Engineer: A histidine on a target helix sits in the middle of this site, ringed by nanobody side chains. The target is 13758_t:CDS:1 from Funneliformis.

Its sequence is: MLEVIEVTDVPPNTPDPKILDKWTQTDVKNHFRNQFVSKMRRYNITHYELESFLSQKLIGRDLLYVTFDVTYSFGMSYGSARRIFEEIERLKLR

The starting nanobody is: EVQLVESGGGLVQAGGSLRLSCVASGITVRGRDMAWYRQPPGNERDWVATIEGGKPHYADSVKGRFTVSRDNAKNTLYLQMNSLEPEDTATYYCWDMLLDIWGQGTLVTVSS

Backbone model:
Amino acid sequence: MLEVIEVTDVPPNTPDPKILDKWTQTDVKNHFRNQFVSKMRRYNITHYELESFLSQKLIGRDLLYVTFDVTYSFGMSYGSARRIFEEIERLKLR
Amino acid sequence: EVQLVESGGGLVQAGGSLRLSCVASGITVRGRDMAWYRQPPGNERDWVATIEGGKPHYADSVKGRFTVSRDNAKNTLYLQMNSLEPEDTATYYCWDMLLDIWGQGTLVTVSS
């Protein structure tokens, strides 16, 4: 359960994050909208690309299995799909 | 201080039309990336439409019925809503992407 492969350390007194395969649609939307505000728009991901991705009604379990090709099929530019897919892969390593 | 103020909500019969306004102060709307969201009663906030790089984009549920536009002279973003359905009932919010600020919302109720 708490066997975690992380890219960065979590501070010692932070509550354990919800594991990805338990994320609801709401959890997915909140995460990616926050990532858009905090960093993704700096990488030229457009807002409509983000919302088109989120309109796929993905839950955390879907993210475990989504491929780059499927991500790209949601109507994003290649670069935006790559950045969103990289964030999905980062979430799997948490 | 930057503010977005939505108005134009109200009660309308199904099949009817309504135009929402989002009046900005502290910024000009010209050339800005902005969006409309809505929150149906008891549900989370859903994306409706975006104007980005001067181009409109719409959620599938509203394509062909809703139109986003701007009046730069009035510093106002509009959402024209046609062929309204009871499922369009929600509080509608205007959002400025750069500043990540929201208006207070305007309620639209579509009766059958």

Analyst: That is target His47, contacted by binder Tyr37 and Trp47 in the framework, Thr50 and Glu52 in CDR2, and Trp95 and Met97 in CDR3. Numbering is sequential along each chain, with no antibody scheme. All structures and substitution effects here are computed predictions, not measurements.

Engineer: The starting design is our reference. Give me a call on p.Thr50Ile + p.His57Phe + p.Trp95Ser: keep, cut, or indifferent?

Analyst: Cut; predicted binding worsens greatly. In the reference, binder Thr50 hydrogen-bonds to target His47, His57 rests on target Tyr48, and Trp95 covers target Phe36 and His47. The variant has no reliable placement. Losing a hydroxyl and a large ring could both matter, but their effects can't be separated.

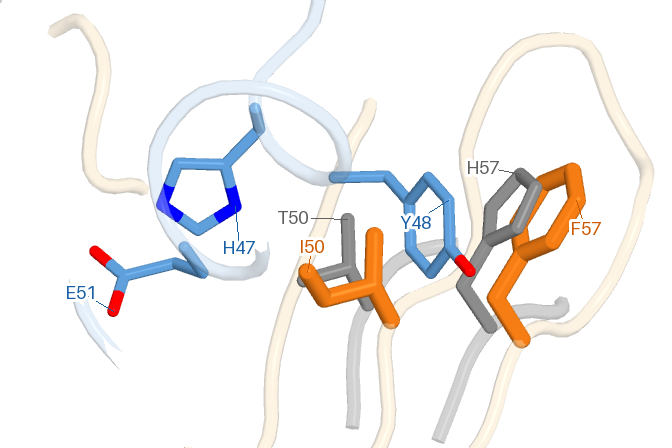
p.Thr50Ile + p.His57Phe, with old side chains gray, new ones orange, and target His47, Tyr48 and Glu51 blue. In every panel, a dashed line is a polar contact in that particular model; the discussion ignores those that don't recur across predictions.

Engineer: Would the CDR3 variant p.Asp100Tyr bind less well than the reference?

Analyst: Yes, less well, by prediction. Binder Asp100 lies against target Val37. Tyrosine may be too bulky there, though the pose is too uncertain to show it.

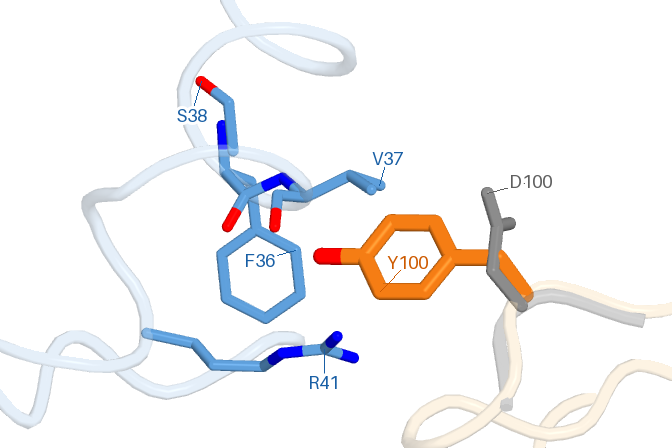
p.Asp100Tyr laid onto the reference pose, near target Phe36, Val37, Ser38 and Arg41.

Engineer: Is binding lower or higher after p.Glu52Asn?

Analyst: Much lower in the prediction. Binder Glu52 lies against target Thr46 and His47 and hydrogen-bonds to the backbone of His47 and Tyr48. Asparagine, shorter and neutral, probably can't reproduce that grip, and no dependable pose emerges.

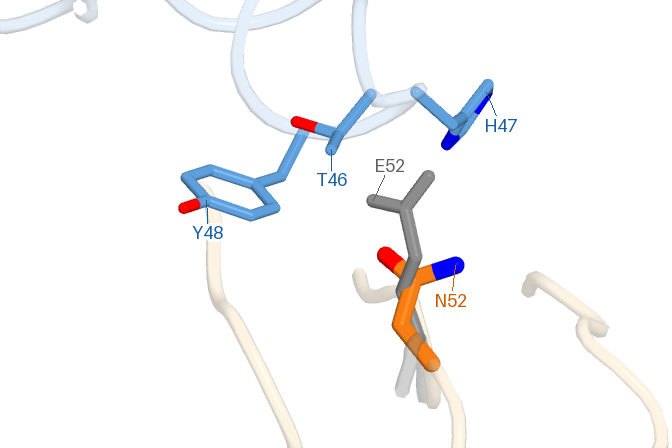
p.Glu52Asn beside target Thr46, His47 and Tyr48.

Engineer: Predict the direction in which p.Gly53Asp + p.Met97Phe + p.Leu98Phe shifts affinity.

Analyst: Downward; predicted affinity drops sharply. Binder Gly53 in CDR2 has no lasting target contact. In CDR3, Met97 touches target Phe36 and His47, and the backbones of Met97 and Leu98 hydrogen-bond to target Arg41. With a new charge and two new rings, the binder can't be placed reliably, and no single substitution takes the blame.

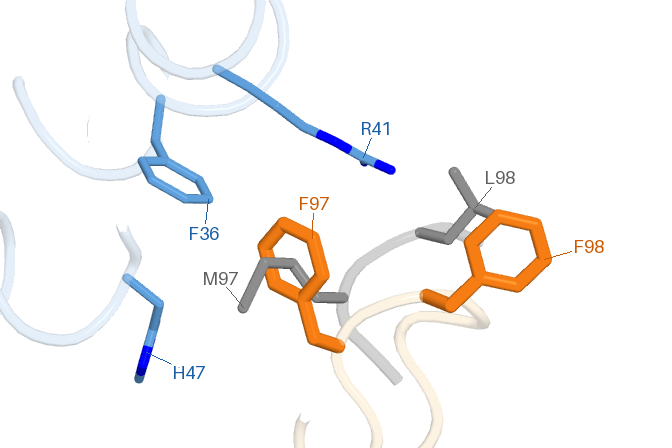
p.Met97Phe + p.Leu98Phe with target Phe36, Arg41 and His47.

Engineer: Keep, cut, or indifferent on p.Asp100His?

Analyst: Cut; modelled binding worsens. Histidine touches target Val37 as aspartate does, but the pose shifts. Binder Trp95 and Met97 leave target Phe36, and Met97 loses its backbone hydrogen bond to target Arg41. The ring seems to keep its own contact at its neighbours' expense.

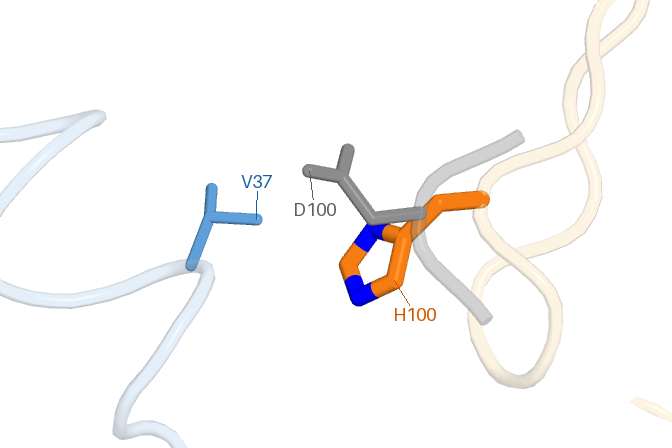
p.Asp100His next to target Val37.

Engineer: Would p.Glu52His bind less well than the reference?

Analyst: Yes, it is expected to bind less well. Its pose is unresolved. A histidine ring is plausibly a poor replacement for the carboxylate that accepts hydrogen bonds from the target backbone at His47 and Tyr48.

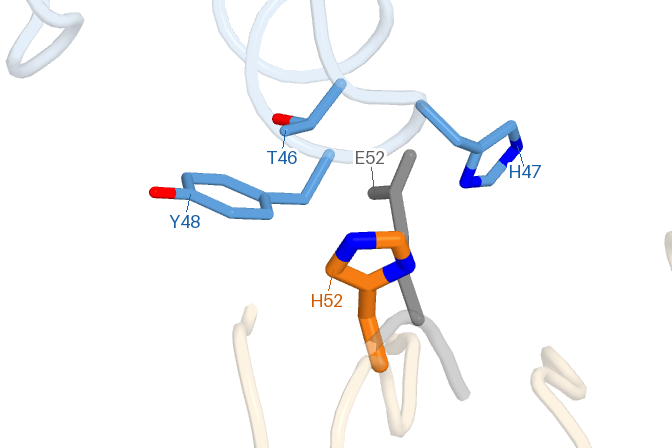
p.Glu52His beside target Thr46, His47 and Tyr48.

Engineer: Is binding lower or higher after p.Asp100Asn?

Analyst: Predicted binding is higher, and this becomes the reference. Both side chains sit against target Val37, so the contacts don't explain the gain. One possibility is that a neutral amide of similar size is easier than a charge to shield from water beside valine.

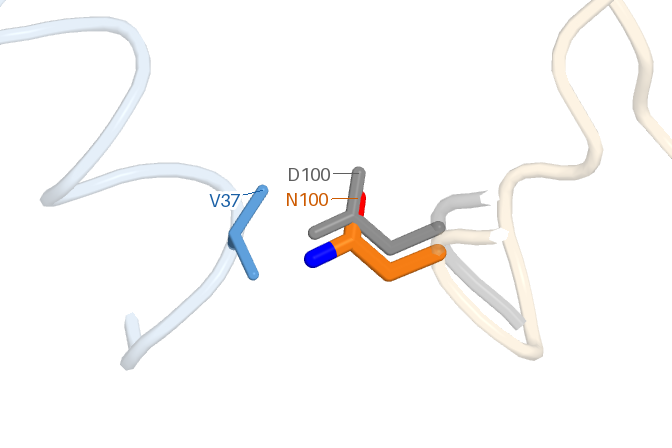
p.Asp100Asn next to target Val37.

Engineer: Which way does p.Thr50Asn shift affinity?

Analyst: Upward; affinity is predicted to rise. Binder Asn50 keeps the hydrogen bond to target His47 while giving up threonine's packing against it. The amide may offer better bonding geometry. The reference now carries Asn50 and Asn100.

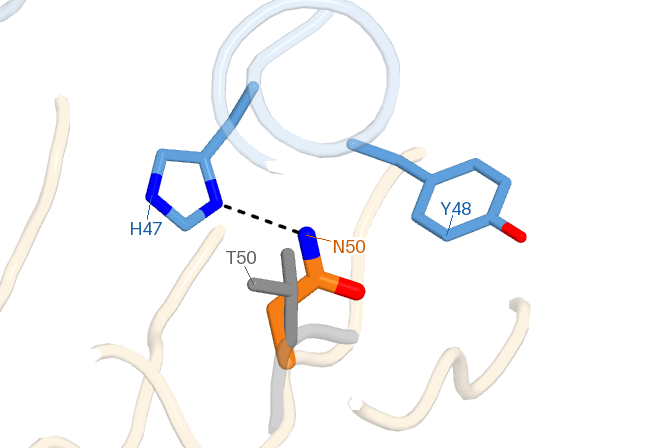
p.Thr50Asn with target His47 and Tyr48.

Engineer: Give me a call on p.Glu52Thr.

Analyst: Cut; computed binding worsens greatly, with no trustworthy pose. Like asparagine and histidine, threonine lacks glutamate's combination of reach and negative charge, which the target backbone at His47 and Tyr48 appears to favor.

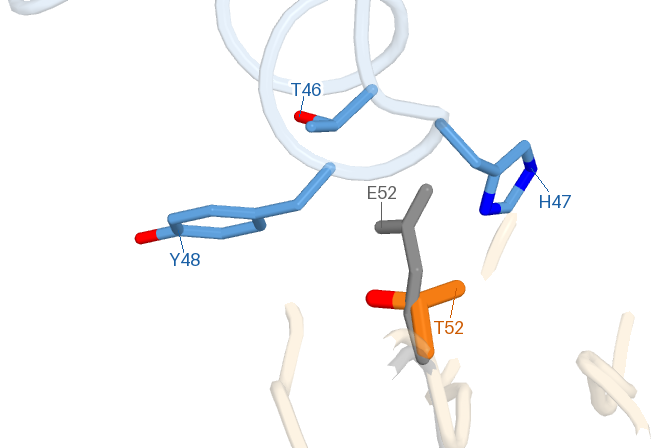
p.Glu52Thr laid onto the reference pose, beside target Thr46, His47 and Tyr48.

Engineer: Would p.Asn50Gly + p.Trp95Phe + p.Asn100Tyr bind less well than the reference?

Analyst: Yes, far less well, by prediction. This round removes a hydrogen-bond partner of target His47, shrinks the ring against target Phe36 and His47, and adds bulk by target Val37. Any of these could contribute, and the new contacts can't be read with confidence.

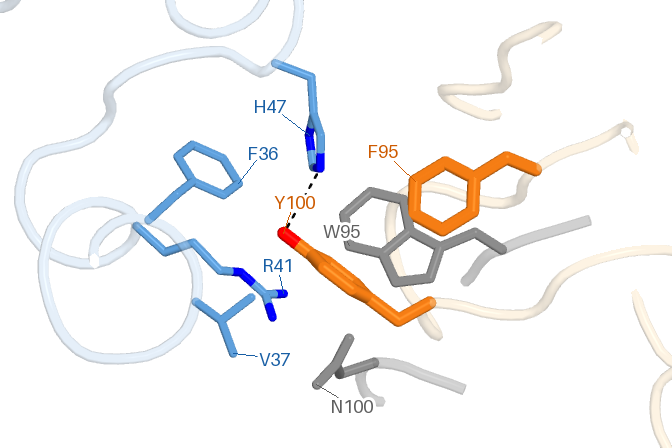
p.Trp95Phe + p.Asn100Tyr with target Phe36, Val37, Arg41 and His47.

Engineer: Is binding lower or higher after p.Leu98Val?

Analyst: Neither; predicted binding is essentially the same, so the reference stays. In this reference, binder Leu98 only grazes target Arg41, and valine does likewise. Trimming a side chain so lightly engaged apparently costs little.

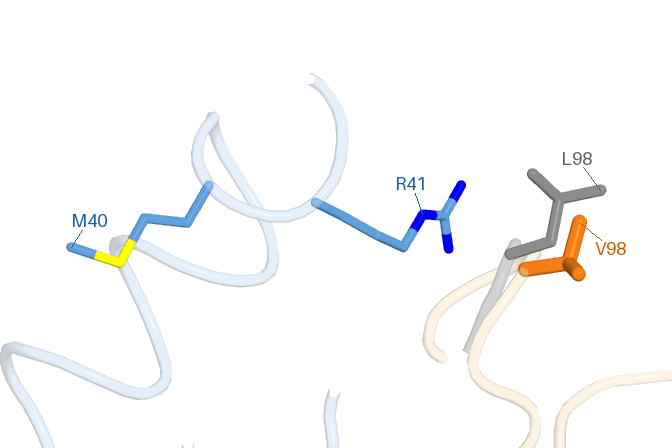
p.Leu98Val near target Met40 and Arg41.

Engineer: Predict the direction for p.Asn50Asp.

Analyst: Downward; expected affinity drops steeply. The hydrogen bond to target His47 survives, but binder Met97 loses contact with target Phe36. Aspartate is nearly asparagine's shape, so charge is the likely problem, perhaps through partial burial or proximity to binder Glu52.

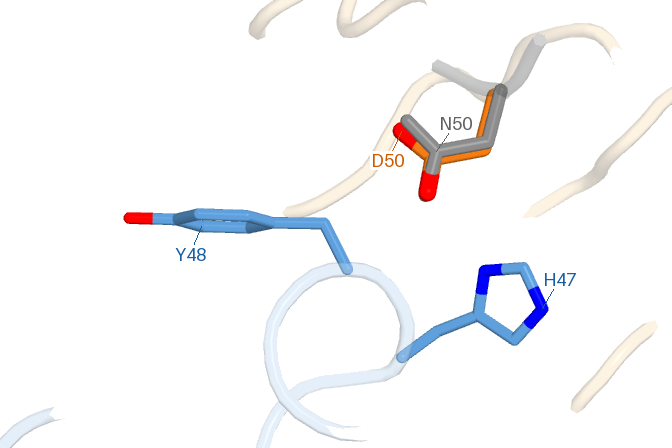
p.Asn50Asp with target His47 and Tyr48.

Engineer: Keep, cut, or indifferent on p.Asn100Tyr alone?

Analyst: Cut; predicted binding is far worse. Tyrosine retains the contact with target Val37 and even adds a hydrogen bond to its backbone. However, the binder shifts, and the backbone of its Arg45 loses a hydrogen bond to target Arg33. As with histidine, fitting a ring here seems to disturb the wider interface.

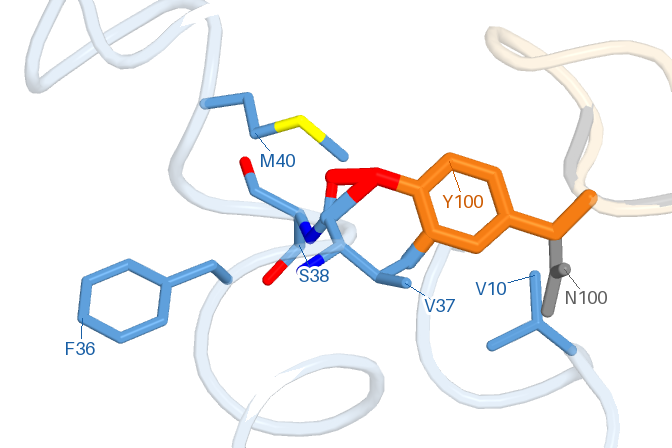
p.Asn100Tyr with the old binder laid onto the new pose, near target Phe36, Val37, Ser38 and Met40.

Engineer: Would p.Asn50His + p.Leu98Asn + p.Asn100Tyr bind less well than the reference?

Analyst: Yes, much less well in the prediction, and its placement is uncertain. The residues replaced meet target His47, Arg41 (faintly) and Val37, respectively. Binder Tyr100 is very costly alone, so this round says little about the other two substitutions.

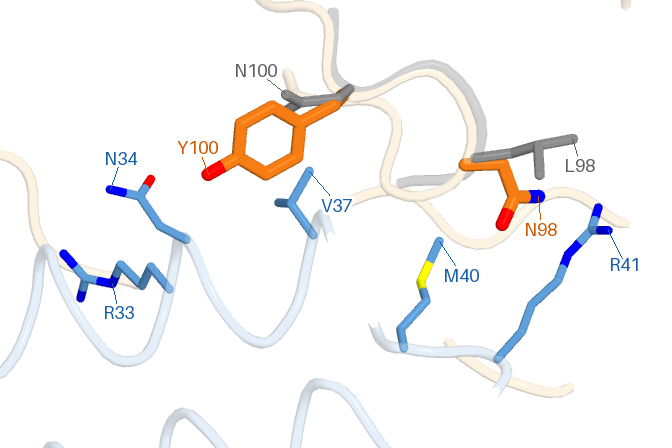
p.Leu98Asn + p.Asn100Tyr laid onto the reference pose, near target Arg33, Val37, Met40 and Arg41.

Engineer: Is binding lower or higher after p.Asn100Val?

Analyst: Lower, as modelled. Valine meets target Val37 just as asparagine does, so the contacts leave the loss unexplained. A hydrophobic neighbour doesn't necessarily call for a hydrophobic partner; valine's branching may suit this loop poorly.

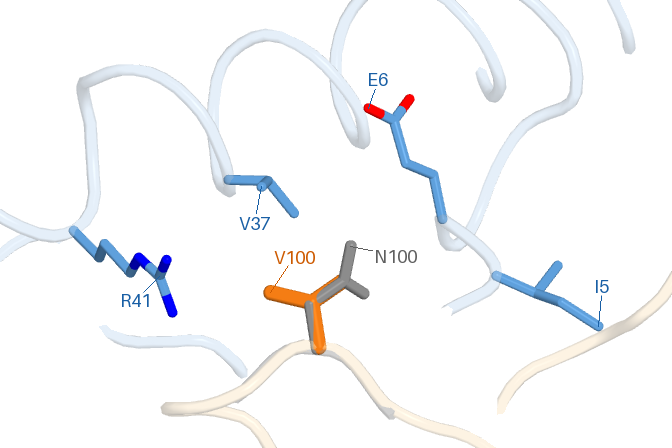
p.Asn100Val with the old binder laid onto the new pose, near target Ile5, Glu6, Val37 and Arg41.

Engineer: Which way does p.Tyr58Phe + p.Met97Phe + p.Leu98Tyr shift affinity?

Analyst: Downward; predicted affinity drops. Binder position 58 in CDR2 skims target Tyr48 either way. Phe97 keeps target Phe36 and gains packing and a backbone hydrogen bond with target Arg41, but loses methionine's contact with target His47. Binder Tyr98 also leans on that arginine more than leucine does. Those gains may not repay the lost histidine contact, though no substitution is isolated.

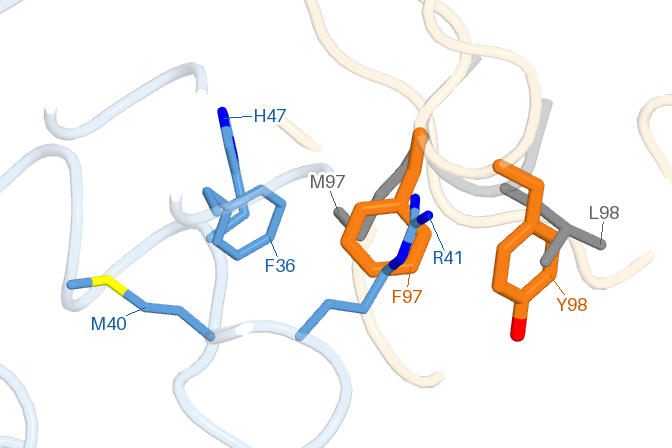
p.Met97Phe + p.Leu98Tyr with target Phe36, Met40, Arg41 and His47.

Engineer: Give me a call on p.Ala35Asp + p.Asn50Lys + p.Tyr58Gln.

Analyst: Cut; computed binding worsens greatly, without a credible pose. In the reference, binder Ala35 in CDR1 brushes target His47, Asn50 hydrogen-bonds to it, and Tyr58 brushes target Tyr48. Two larger, charged residues beside that histidine may be hard to accommodate, but the cause can't be pinned down.

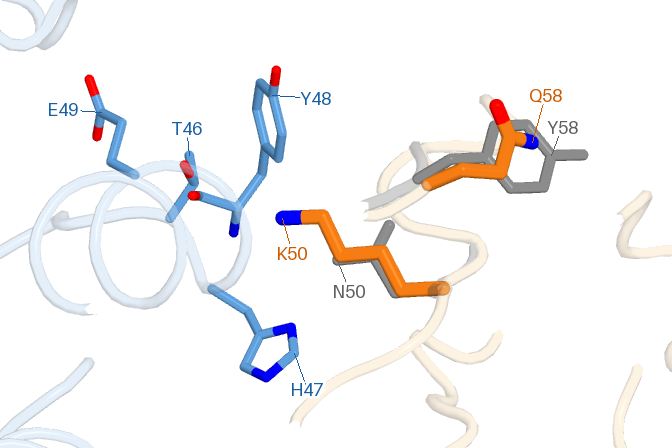
p.Asn50Lys + p.Tyr58Gln laid onto the reference pose, beside target Thr46, His47, Tyr48 and Glu49.

Engineer: Would p.Trp95Leu bind less well than the reference?

Analyst: Yes, it is predicted to bind far less well, with no settled placement. The broad ring of binder Trp95 spans target Phe36 and His47. Leucine is hydrophobic too, but probably lacks the flat area to cover both.

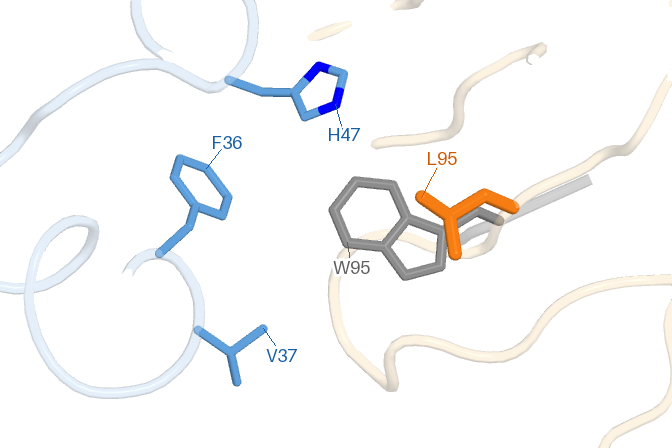
p.Trp95Leu with target Phe36, Val37 and His47.

Engineer: Is binding lower or higher after p.Arg30Glu + p.Tyr58Asp + p.Leu98Thr?

Analyst: Higher, by prediction, so all three enter the reference. Binder Thr98 hydrogen-bonds to target Arg41, which leucine only grazes, and the unchanged binder Asp33 gains a salt bridge to the same arginine. Binder position 30 in CDR1 has no persistent contact before or after, and position 58 still just skims target Tyr48. Polar partners for the arginine and a more negative binder could both help, but the credit belongs to the set.

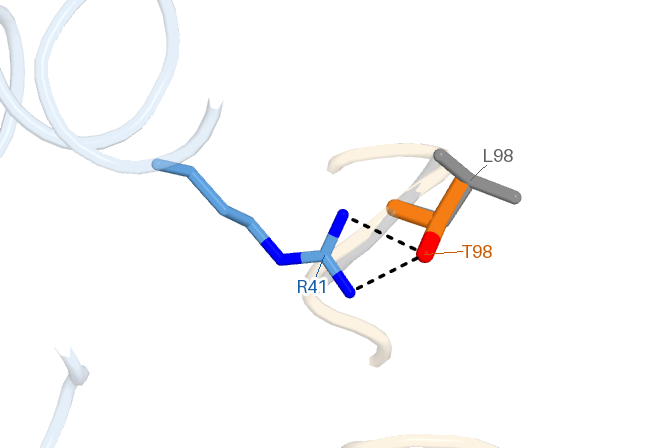
p.Leu98Thr with the old binder laid onto the new pose, beside target Arg41.

Engineer: Which design is best overall?

Analyst: The one carrying p.Arg30Glu + p.Thr50Asn + p.Tyr58Asp + p.Leu98Thr + p.Asp100Asn. Its predicted binding is far better than the starting design's, with moderate confidence in the interface.

Its sequence is: EVQLVESGGGLVQAGGSLRLSCVASGITVEGRDMAWYRQPPGNERDWVANIEGGKPHDADSVKGRFTVSRDNAKNTLYLQMNSLEPEDTATYYCWDMTLNIWGQGTLVTVSS

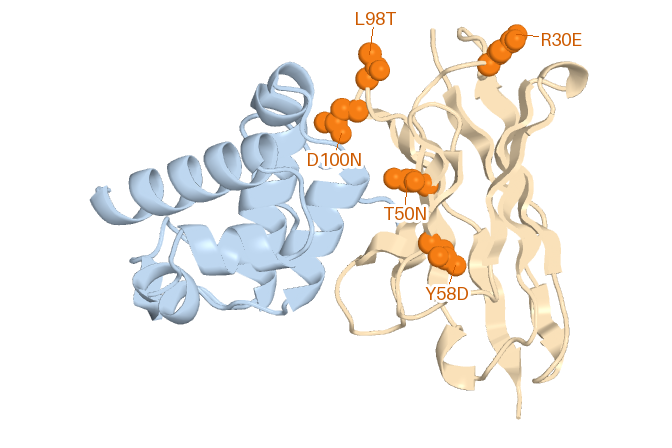
The whole final complex, with the target pale blue, the binder pale orange, and side chains that differ from the start as orange spheres.

Engineer: What does this target want from a binder?

Analyst: The predictions favor a closely fitted surround for target His47. On the binder, that means glutamate at 52 to reach the target backbone, a neutral hydrogen-bonding asparagine at 50, and tryptophan at 95 to span target Phe36 and His47. Binder Met97 touches both as well, though its replacement appears only in combinations. Further along CDR3, they favor asparagine at 100 against target Val37, and possibly polar partners for target Arg41, as binder Thr98 and Asp33 provide.

Other modelled contacts come from the framework, which no round alters. Binder Tyr37 and Trp47 meet target His47 and Glu51, while binder Glu44 and Asp46 form salt bridges with target Lys29, and Asp46 another with target Arg33.

The predictions argue against shortening or neutralizing binder Glu52, shrinking Trp95, placing aspartate at 50, or putting a ring or valine at 100. They also caution against gaining one local contact at the price of shifting the rest of the interface.